Q: An aspartate sits on a strand near the end of the target chain, among hydrophobic neighbours. What is this protein, and what faces it?

A: It is the UPF0212 protein ENP88_05795 from Archaeoglobi, or possibly one domain of it, facing a nanobody.

Target: MPDYIVAVQVGWIVKKVKSVEDAIRIAIAEAGKKLSPDLSFVRINVGTLDCPKCGSTFKSAFLVSKTALVGLVLEMKVFNAQSKEHAERIAKREIGKRMPNIAIEVLDVKEI

Starting binder: EVQLVESGGGLVQAGGSLRLSCVASGIIVMVAKMAWYRQPPGNERDWVATITYLTTEYADSVKGRFTVSRDNAKNTLYLQMNSLEPEDTATYYCWDKKRKIWGQGTLVTVSS

Computed backbone of the complex, before any changes:
């Protein structure tokens, strides 16, 4: 059975920040802590956000009144899955266990 | 507001090369599902290539000759076209799948 890379996107809330740059740094660190130790191999990249009013996609973060919403992309290798759909379900389940109450959107799945 | 602007088209001799650009605003090329299409004179639009977060796919007619890439810093999608043939003559469009938005196109003419 083949191996897959699953890329998912999450929105991460960071409170009490003054800059987008700090919010991104903190979001990556907090997400990494939630994935550690079992999923420490998952790569975390800066992601994107949609504008809630206009639907346009923003870069990494949106900051209002010291609270930021940060988009992150998580890239997870999934071994020995039956299909792309199975790999997707495994990744969502494993990440979701470590990140409860966070919506997870699948961006892409690639067989490797 | 999402906008896609193609450029780089022109007249080229058969066997030559061109690189097309698609500069995007309102979306982030890094995570977008985007494609190149072409419309030969007097014909329908034909799919050329698709790029997603992890993968690229090509129409059989261009495989091995055309390469899709992106520059995330410039928020730009590229189509490198090598070994051009007169049959590649068309107006080339970039396309965003999520919002179903087209650019205005750039004309490529390949002379024999």
């Amino acid at each position: 059975m083949p191996d897959y890379i699953v890329a998912v996107q999450v929105g991460w809330i960071v409170k009490k920040v003054k800059s987008v740059e700090d919010a991104i740094r903190i979001a990556i660190a907090e997400a990494g802590k939630k994935l550690s130790p079992d999923l420490s191999f998952v790569r975390i990249n800066v992601g994107t956000l949609d504008c809630p009013k206009c639907g346009s996609t923003f870069k990494s973060a949106f900051l209002v009144s010291k609270t930021a919403l940060v988009g992150l992309v998580l890239e997870m290798k999934v071994f020995n899955a039956q299909s792309k759909e199975h790999a997707e379900r495994i990744a969502k389940r494993e990440i979701g266990k470590r990140m409860p109450n966070i919506a997870i959107e699948v961006l892409d799945v690639k067989e490797i | 507001e999402v906008q896609l602007v193609e450029s780089g088209g022109g007249l080229v001799q058969a066997g030559g090369s061109l690189r097309l650009s698609c500069v995007a605003s309102g979306i982030i090329v890094m995570v977008a599902k985007m494609a190149w299409y072409r419309q030969p004179p007097g014909n329908e639009r034909d799919w050329v290539a698709t790029i997603t977060y992890l993968t690229t796919e090509y129409a059989d007619s261009v495989k091995g000759r055309f390469t899709v890439s992106r520059d995330n810093a410039k928020n730009t999608l590229y189509l490198q076209m090598n070994s051009l043939e007169p049959e590649d003559t068309a107006t080339y469009y970039c396309w965003d799948k999520k919002r179903k938005i087209w650019g205005q196109g750039t004309l490529v003419t390949v002379s024999s």

Numbering is sequential along each chain, not by an antibody scheme. The aspartate is D108, which the binder meets with CDR2, while CDR1 and CDR3 reach a target loop around T48 and D50. All structures and outcomes here are computed, not measured. Each step mutates the reference, the best binder so far.

Q: Does L to Y at position 54, in CDR2, weaken the binder's hold?

A: No, the predicted hold becomes firmer. The tyrosine keeps leucine's contacts with the target's I5, A7 and D108 to K110, and adds a hydrogen bond to its E75, though binder Y53 loses its own. Binder K98 also gains a salt bridge to target E105. This becomes the reference.

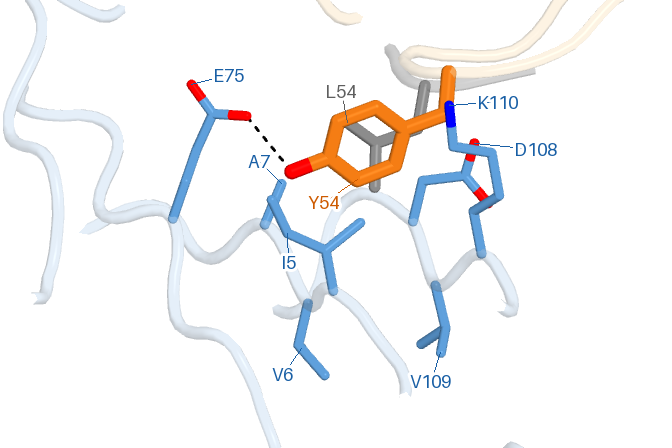
L to Y at position 54 near target I5, E75 and D108, with the old side chain gray, the new orange and the target blue. Only one of the repeated predictions is pictured each time, with dashes for its possible hydrogen bonds; the text goes by what most predictions agree on, which may be fewer bonds.

Q: How does binding shift with I to W at position 27 and K to M at position 98?

A: It shifts downward in the prediction. Position 27, in CDR1, stays peripheral. In CDR3, methionine rests against target E105 and L107 but cannot make lysine's salt bridges to D50 and E105. The binder also moves, and the two mutations cannot be judged separately.

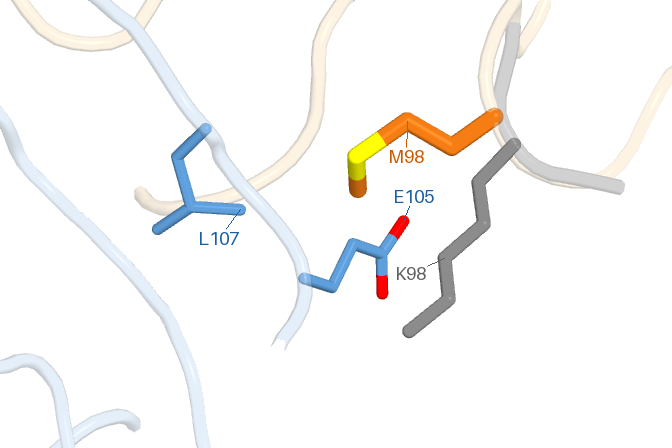
K to M at position 98 near target E105 and L107, with the old binder laid onto the new pose.

Q: Are V to T at position 31 and Y to S at position 53 bad news?

A: Yes, very bad news for predicted binding, with no reliable placement of the binder. In the reference, V31 of CDR1 lies against target T48 and L107, and Y53 of CDR2 covers A7, V73, E75, L107 and D108. Both mutations remove hydrophobic surface, so either could be responsible.

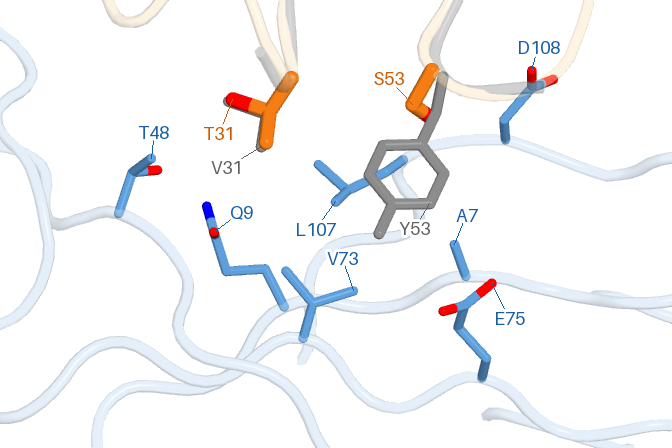
Y to S at position 53 and V to T at position 31, laid onto the earlier pose, near target T48, V73 and L107.

Q: Should G to S at position 26 help the binder engage?

A: No, it should hinder engagement. This CDR1 glycine makes a backbone hydrogen bond with the backbone of target T57, which serine only grazes. The binder shifts and its I28 leaves target T48, perhaps because the loop benefits from glycine's flexibility.

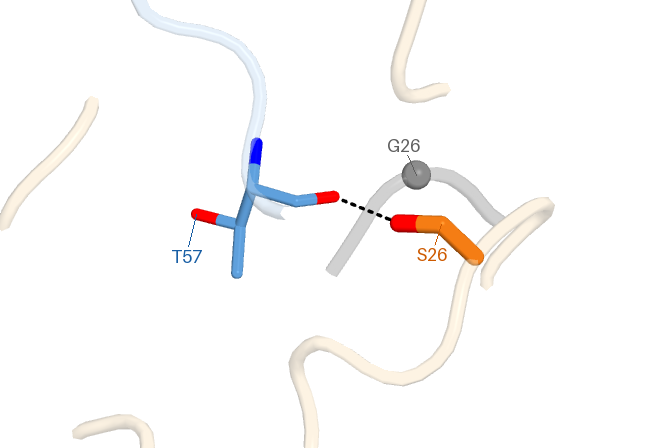
G to S at position 26 near target T57, with the old binder laid onto the new pose.

Q: Do T to G at position 52 and Y to L at position 54 reduce the hold?

A: No, the modelled hold tightens. Glycine gives up threonine's hydrogen bond to target D108, but binder K33 now forms a salt bridge there, possibly using the freed space. Binder Y53 regains hydrogen bonds to target N45 and E75. This new reference differs from the start only by G52, so the glycine is a gain in itself.

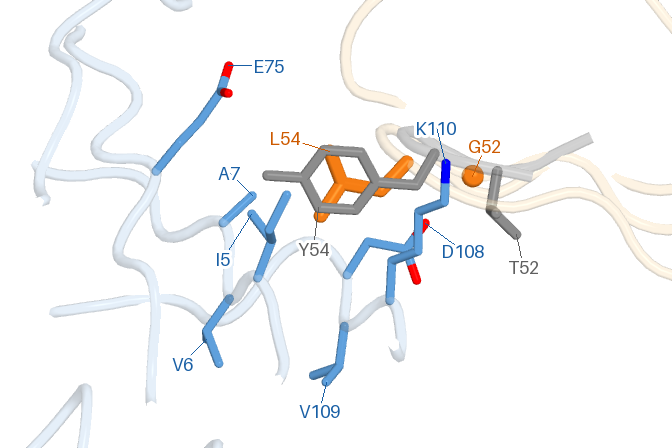
Y to L at position 54 and T to G at position 52 near target I5, E75 and D108.

Q: Which way does binding move with G to H at position 26 and L to R at position 54?

A: Sharply downward, by prediction. Histidine keeps the backbone bond to target T57. Arginine forms a salt bridge with target E75 but abandons I5, A7 and V109, while binder Y53 loses its bonds to N45 and E75. The new charge pair probably cannot replace that packing, though histidine may contribute to the loss.

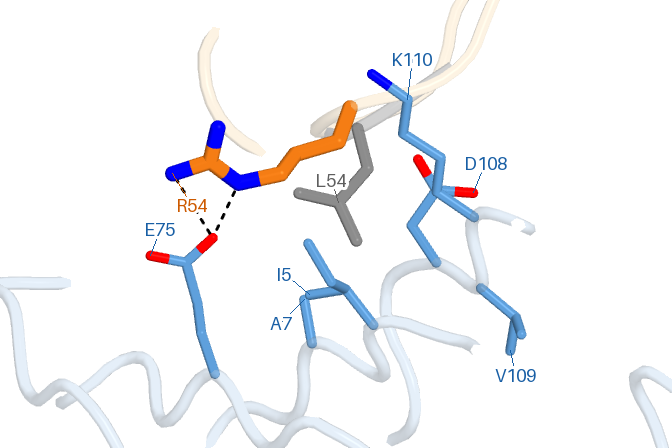
L to R at position 54 near target I5, A7, E75 and K110.

Q: Is I to D at position 28 bad news?

A: No, it is predicted to be good news. This CDR1 isoleucine lies against target T48 and T57. Aspartate hydrogen bonds to T48 and touches F58, which binder framework residue N75 now reaches too. These gains seem to outweigh the losses, including binder G26's bond to target T57. D28 joins the reference.

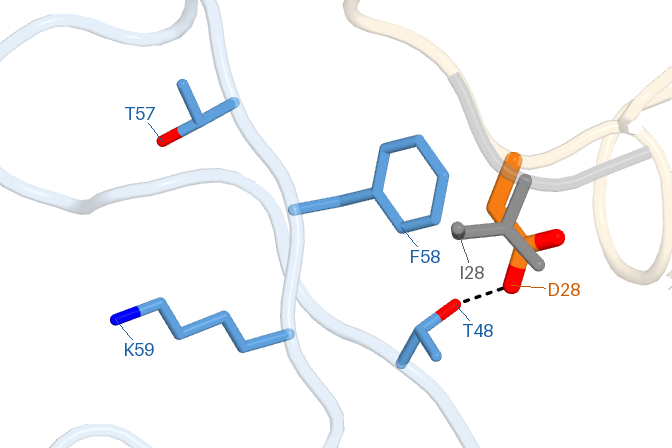
I to D at position 28 near target T48, T57 and F58.

Q: Would you expect V to I at position 31 and Y to D at position 53 to help?

A: No, they should hinder engagement severely, and no dependable complex emerges. Isoleucine is a modest change beside target L107. Aspartate removes the ring and brings negative charge near target E75 and D108, making it the likelier cause, though the pair cannot prove that.

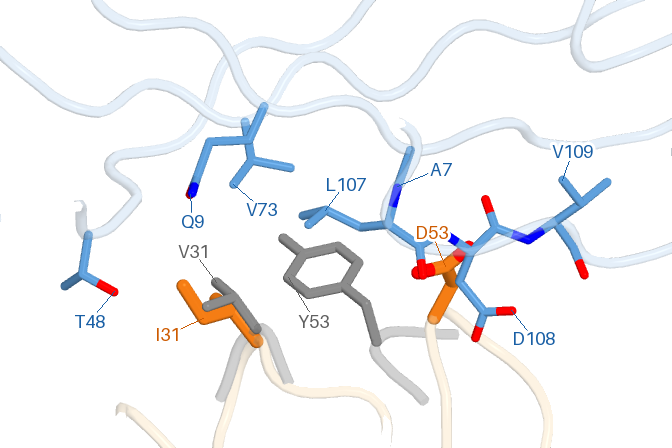
Y to D at position 53 and V to I at position 31, laid onto the earlier pose, near target V73, L107 and D108.

Q: Does E to K at position 57 loosen the hold?

A: Yes, the computed hold is reduced. This CDR2 glutamate only brushes target K84, and lysine finds no lasting partner. Repulsion between the lysines is plausible, but the contacts explain little.

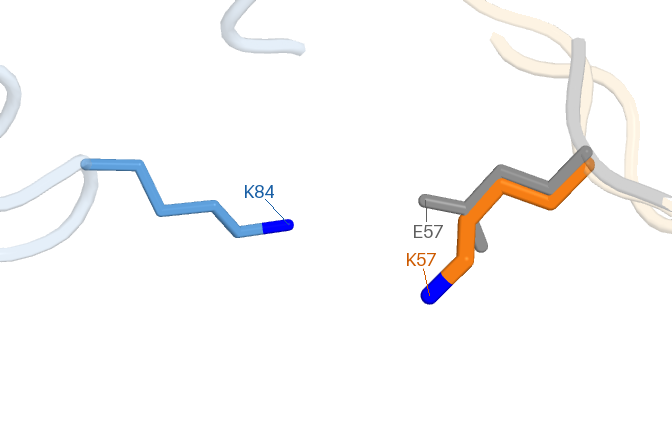
E to K at position 57 near target K84.

Q: How does binding respond to K to A at position 33 and G to P at position 52?

A: Predicted binding drops steeply, leaving the binder's placement uncertain. Alanine in CDR1 cannot keep the salt bridge to target D108, and proline may distort the adjacent CDR2 backbone. Their effects cannot be separated.

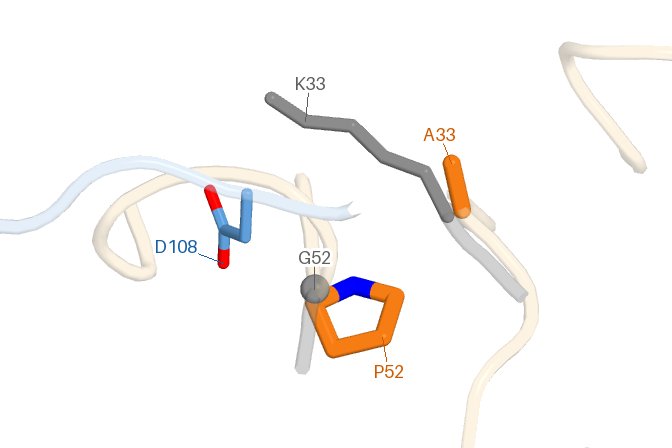
G to P at position 52 and K to A at position 33, laid onto the earlier pose, near target D108.

Q: Is R to K at position 99 bad news?

A: Yes, in the prediction it is. This CDR3 arginine forms a salt bridge with target D50, which lysine hardly reaches despite the same charge. Binder D28 also loses its bond to target T48 and its contact with F58. Arginine's longer reach and broader tip may steady this region.

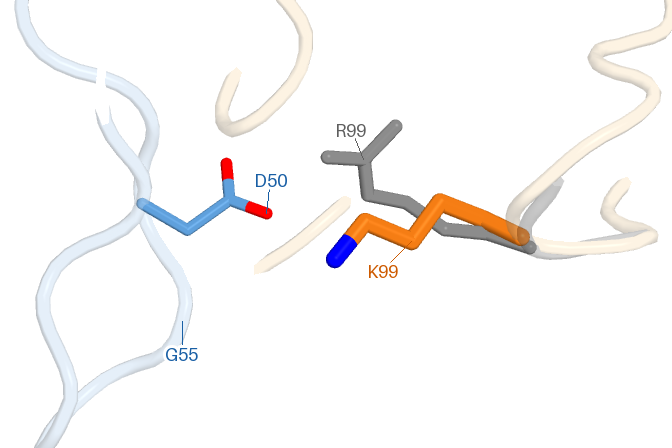
R to K at position 99 near target D50 and G55.

Q: Should I to F at position 27 help?

A: No, it is expected to hinder engagement. Isoleucine skims target F58, and phenylalanine merely skims G55 and T57. Binder G26 recovers its backbone bond, but D28 loses the same contacts as in the previous step, suggesting that the ring unsettles CDR1.

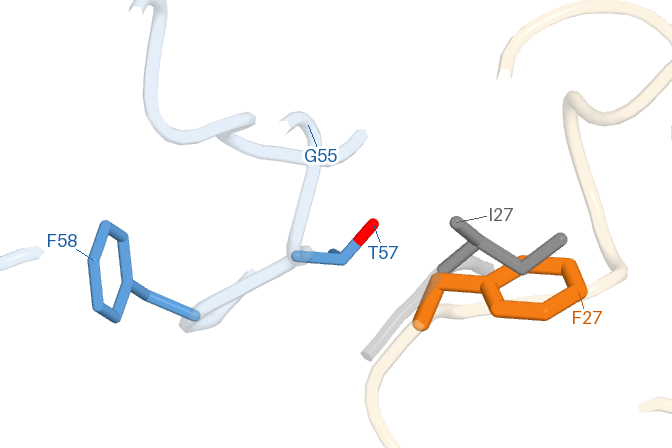
I to F at position 27 near target G55, T57 and F58.

Q: Does K to N at position 98 reduce the hold?

A: Yes, the predicted hold is greatly reduced. Short, neutral asparagine loses the salt bridge to target E105 and finds no substitute. Binder K33's bridge to target D108 disappears too.

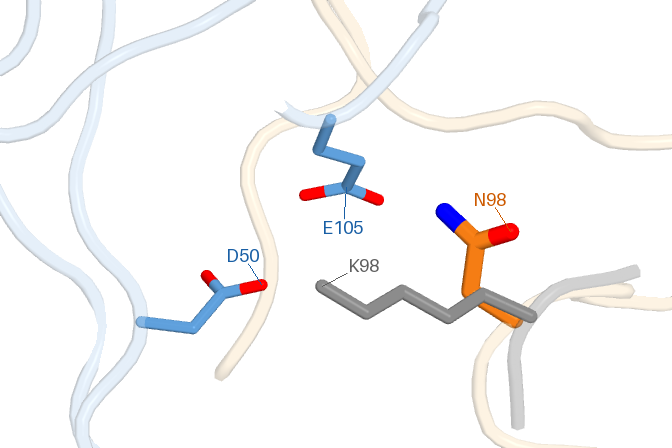
K to N at position 98 near target D50 and E105.

Q: How does binding shift with V to Q at position 31 and K to P at position 98?

A: Modelled binding shifts downward. Glutamine keeps valine's contact with target L107, reaches G47 and hydrogen bonds to T48, but proline forfeits the E105 salt bridge. Glutamine may be cushioning that loss, although it is not tried alone.

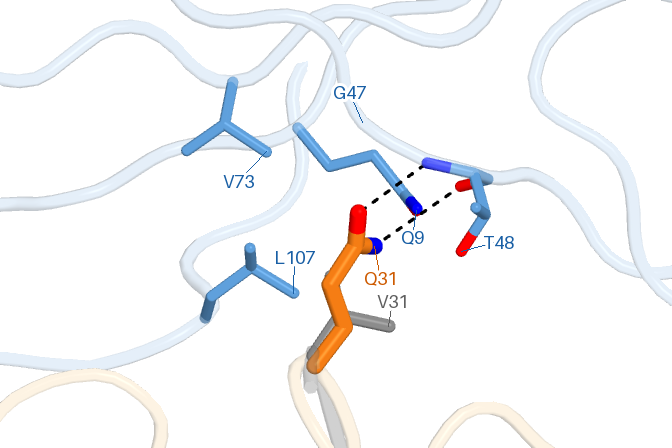
V to Q at position 31 near target G47, T48 and L107.

Q: Is Y to N at position 53 bad news?

A: Yes, the predicted loss is large, with no trustworthy binding position. Tyrosine covers target A7, V73 and L107 while hydrogen bonding to N45 and E75, and asparagine is probably too small to do both. This single mutation supports suspecting position 53 in the earlier pairs.

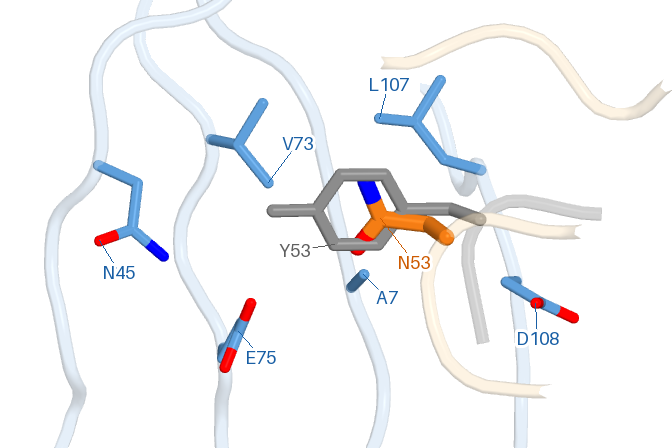
Y to N at position 53, laid onto the earlier pose, near target N45, V73, E75 and L107.

Q: Would K to L at position 98 help engagement?

A: No, it should hinder it greatly. Leucine cannot pair with target E105 and makes no consistent contact. Polar and hydrophobic replacements both fare poorly, which suggests that lysine's charge and reach matter.

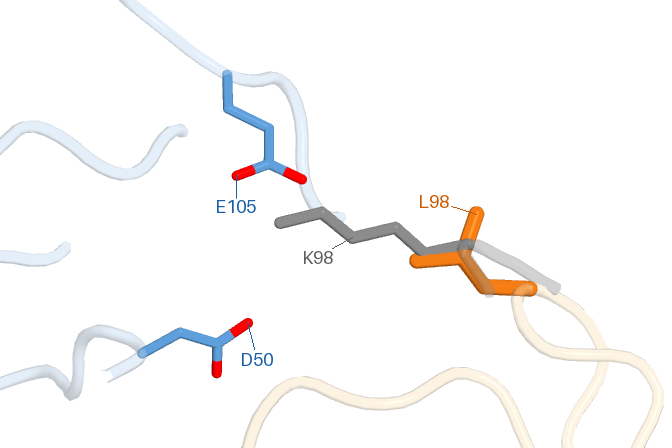
K to L at position 98 near target D50 and E105.

Q: Which design comes out best?

A: The one carrying I to D at position 28 and T to G at position 52. Its predicted binding is far better than the start's, and its interface is modelled with confidence.

Final binder: EVQLVESGGGLVQAGGSLRLSCVASGIDVMVAKMAWYRQPPGNERDWVATIGYLTTEYADSVKGRFTVSRDNAKNTLYLQMNSLEPEDTATYYCWDKKRKIWGQGTLVTVSS

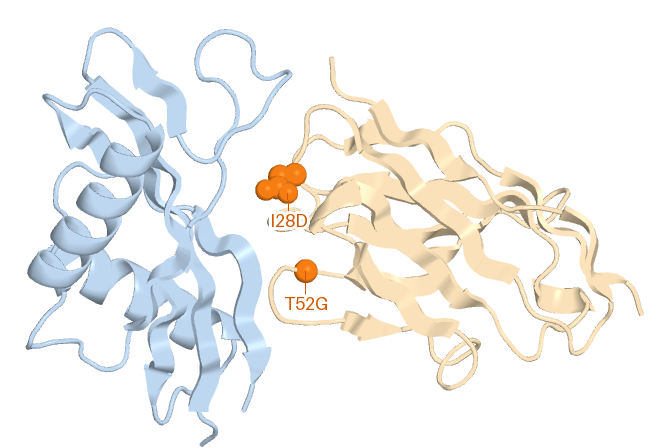
The whole final complex, with the target pale blue, the binder pale orange and the side chains that differ from the start as orange spheres.

Q: What does this target want from a binder?

A: The predictions favor a tyrosine at binder position 53, covering the target's strands and bonding to N45 and E75, beside leucine or possibly tyrosine at 54, against I5, A7 and V109. Around that core, binder K33, K98 and R99 pair with target D108, E105 and D50, respectively. Glycine suits position 52, and aspartate at 28 suits target T48.

The predictions disfavor small polar residues at 53, neutral ones at 98, lysine at 57 or 99, aromatic bulk at 27 and replacing glycine at 26. Arginine at 54 and proline at 52 are also suspect, though each appears only alongside another mutation.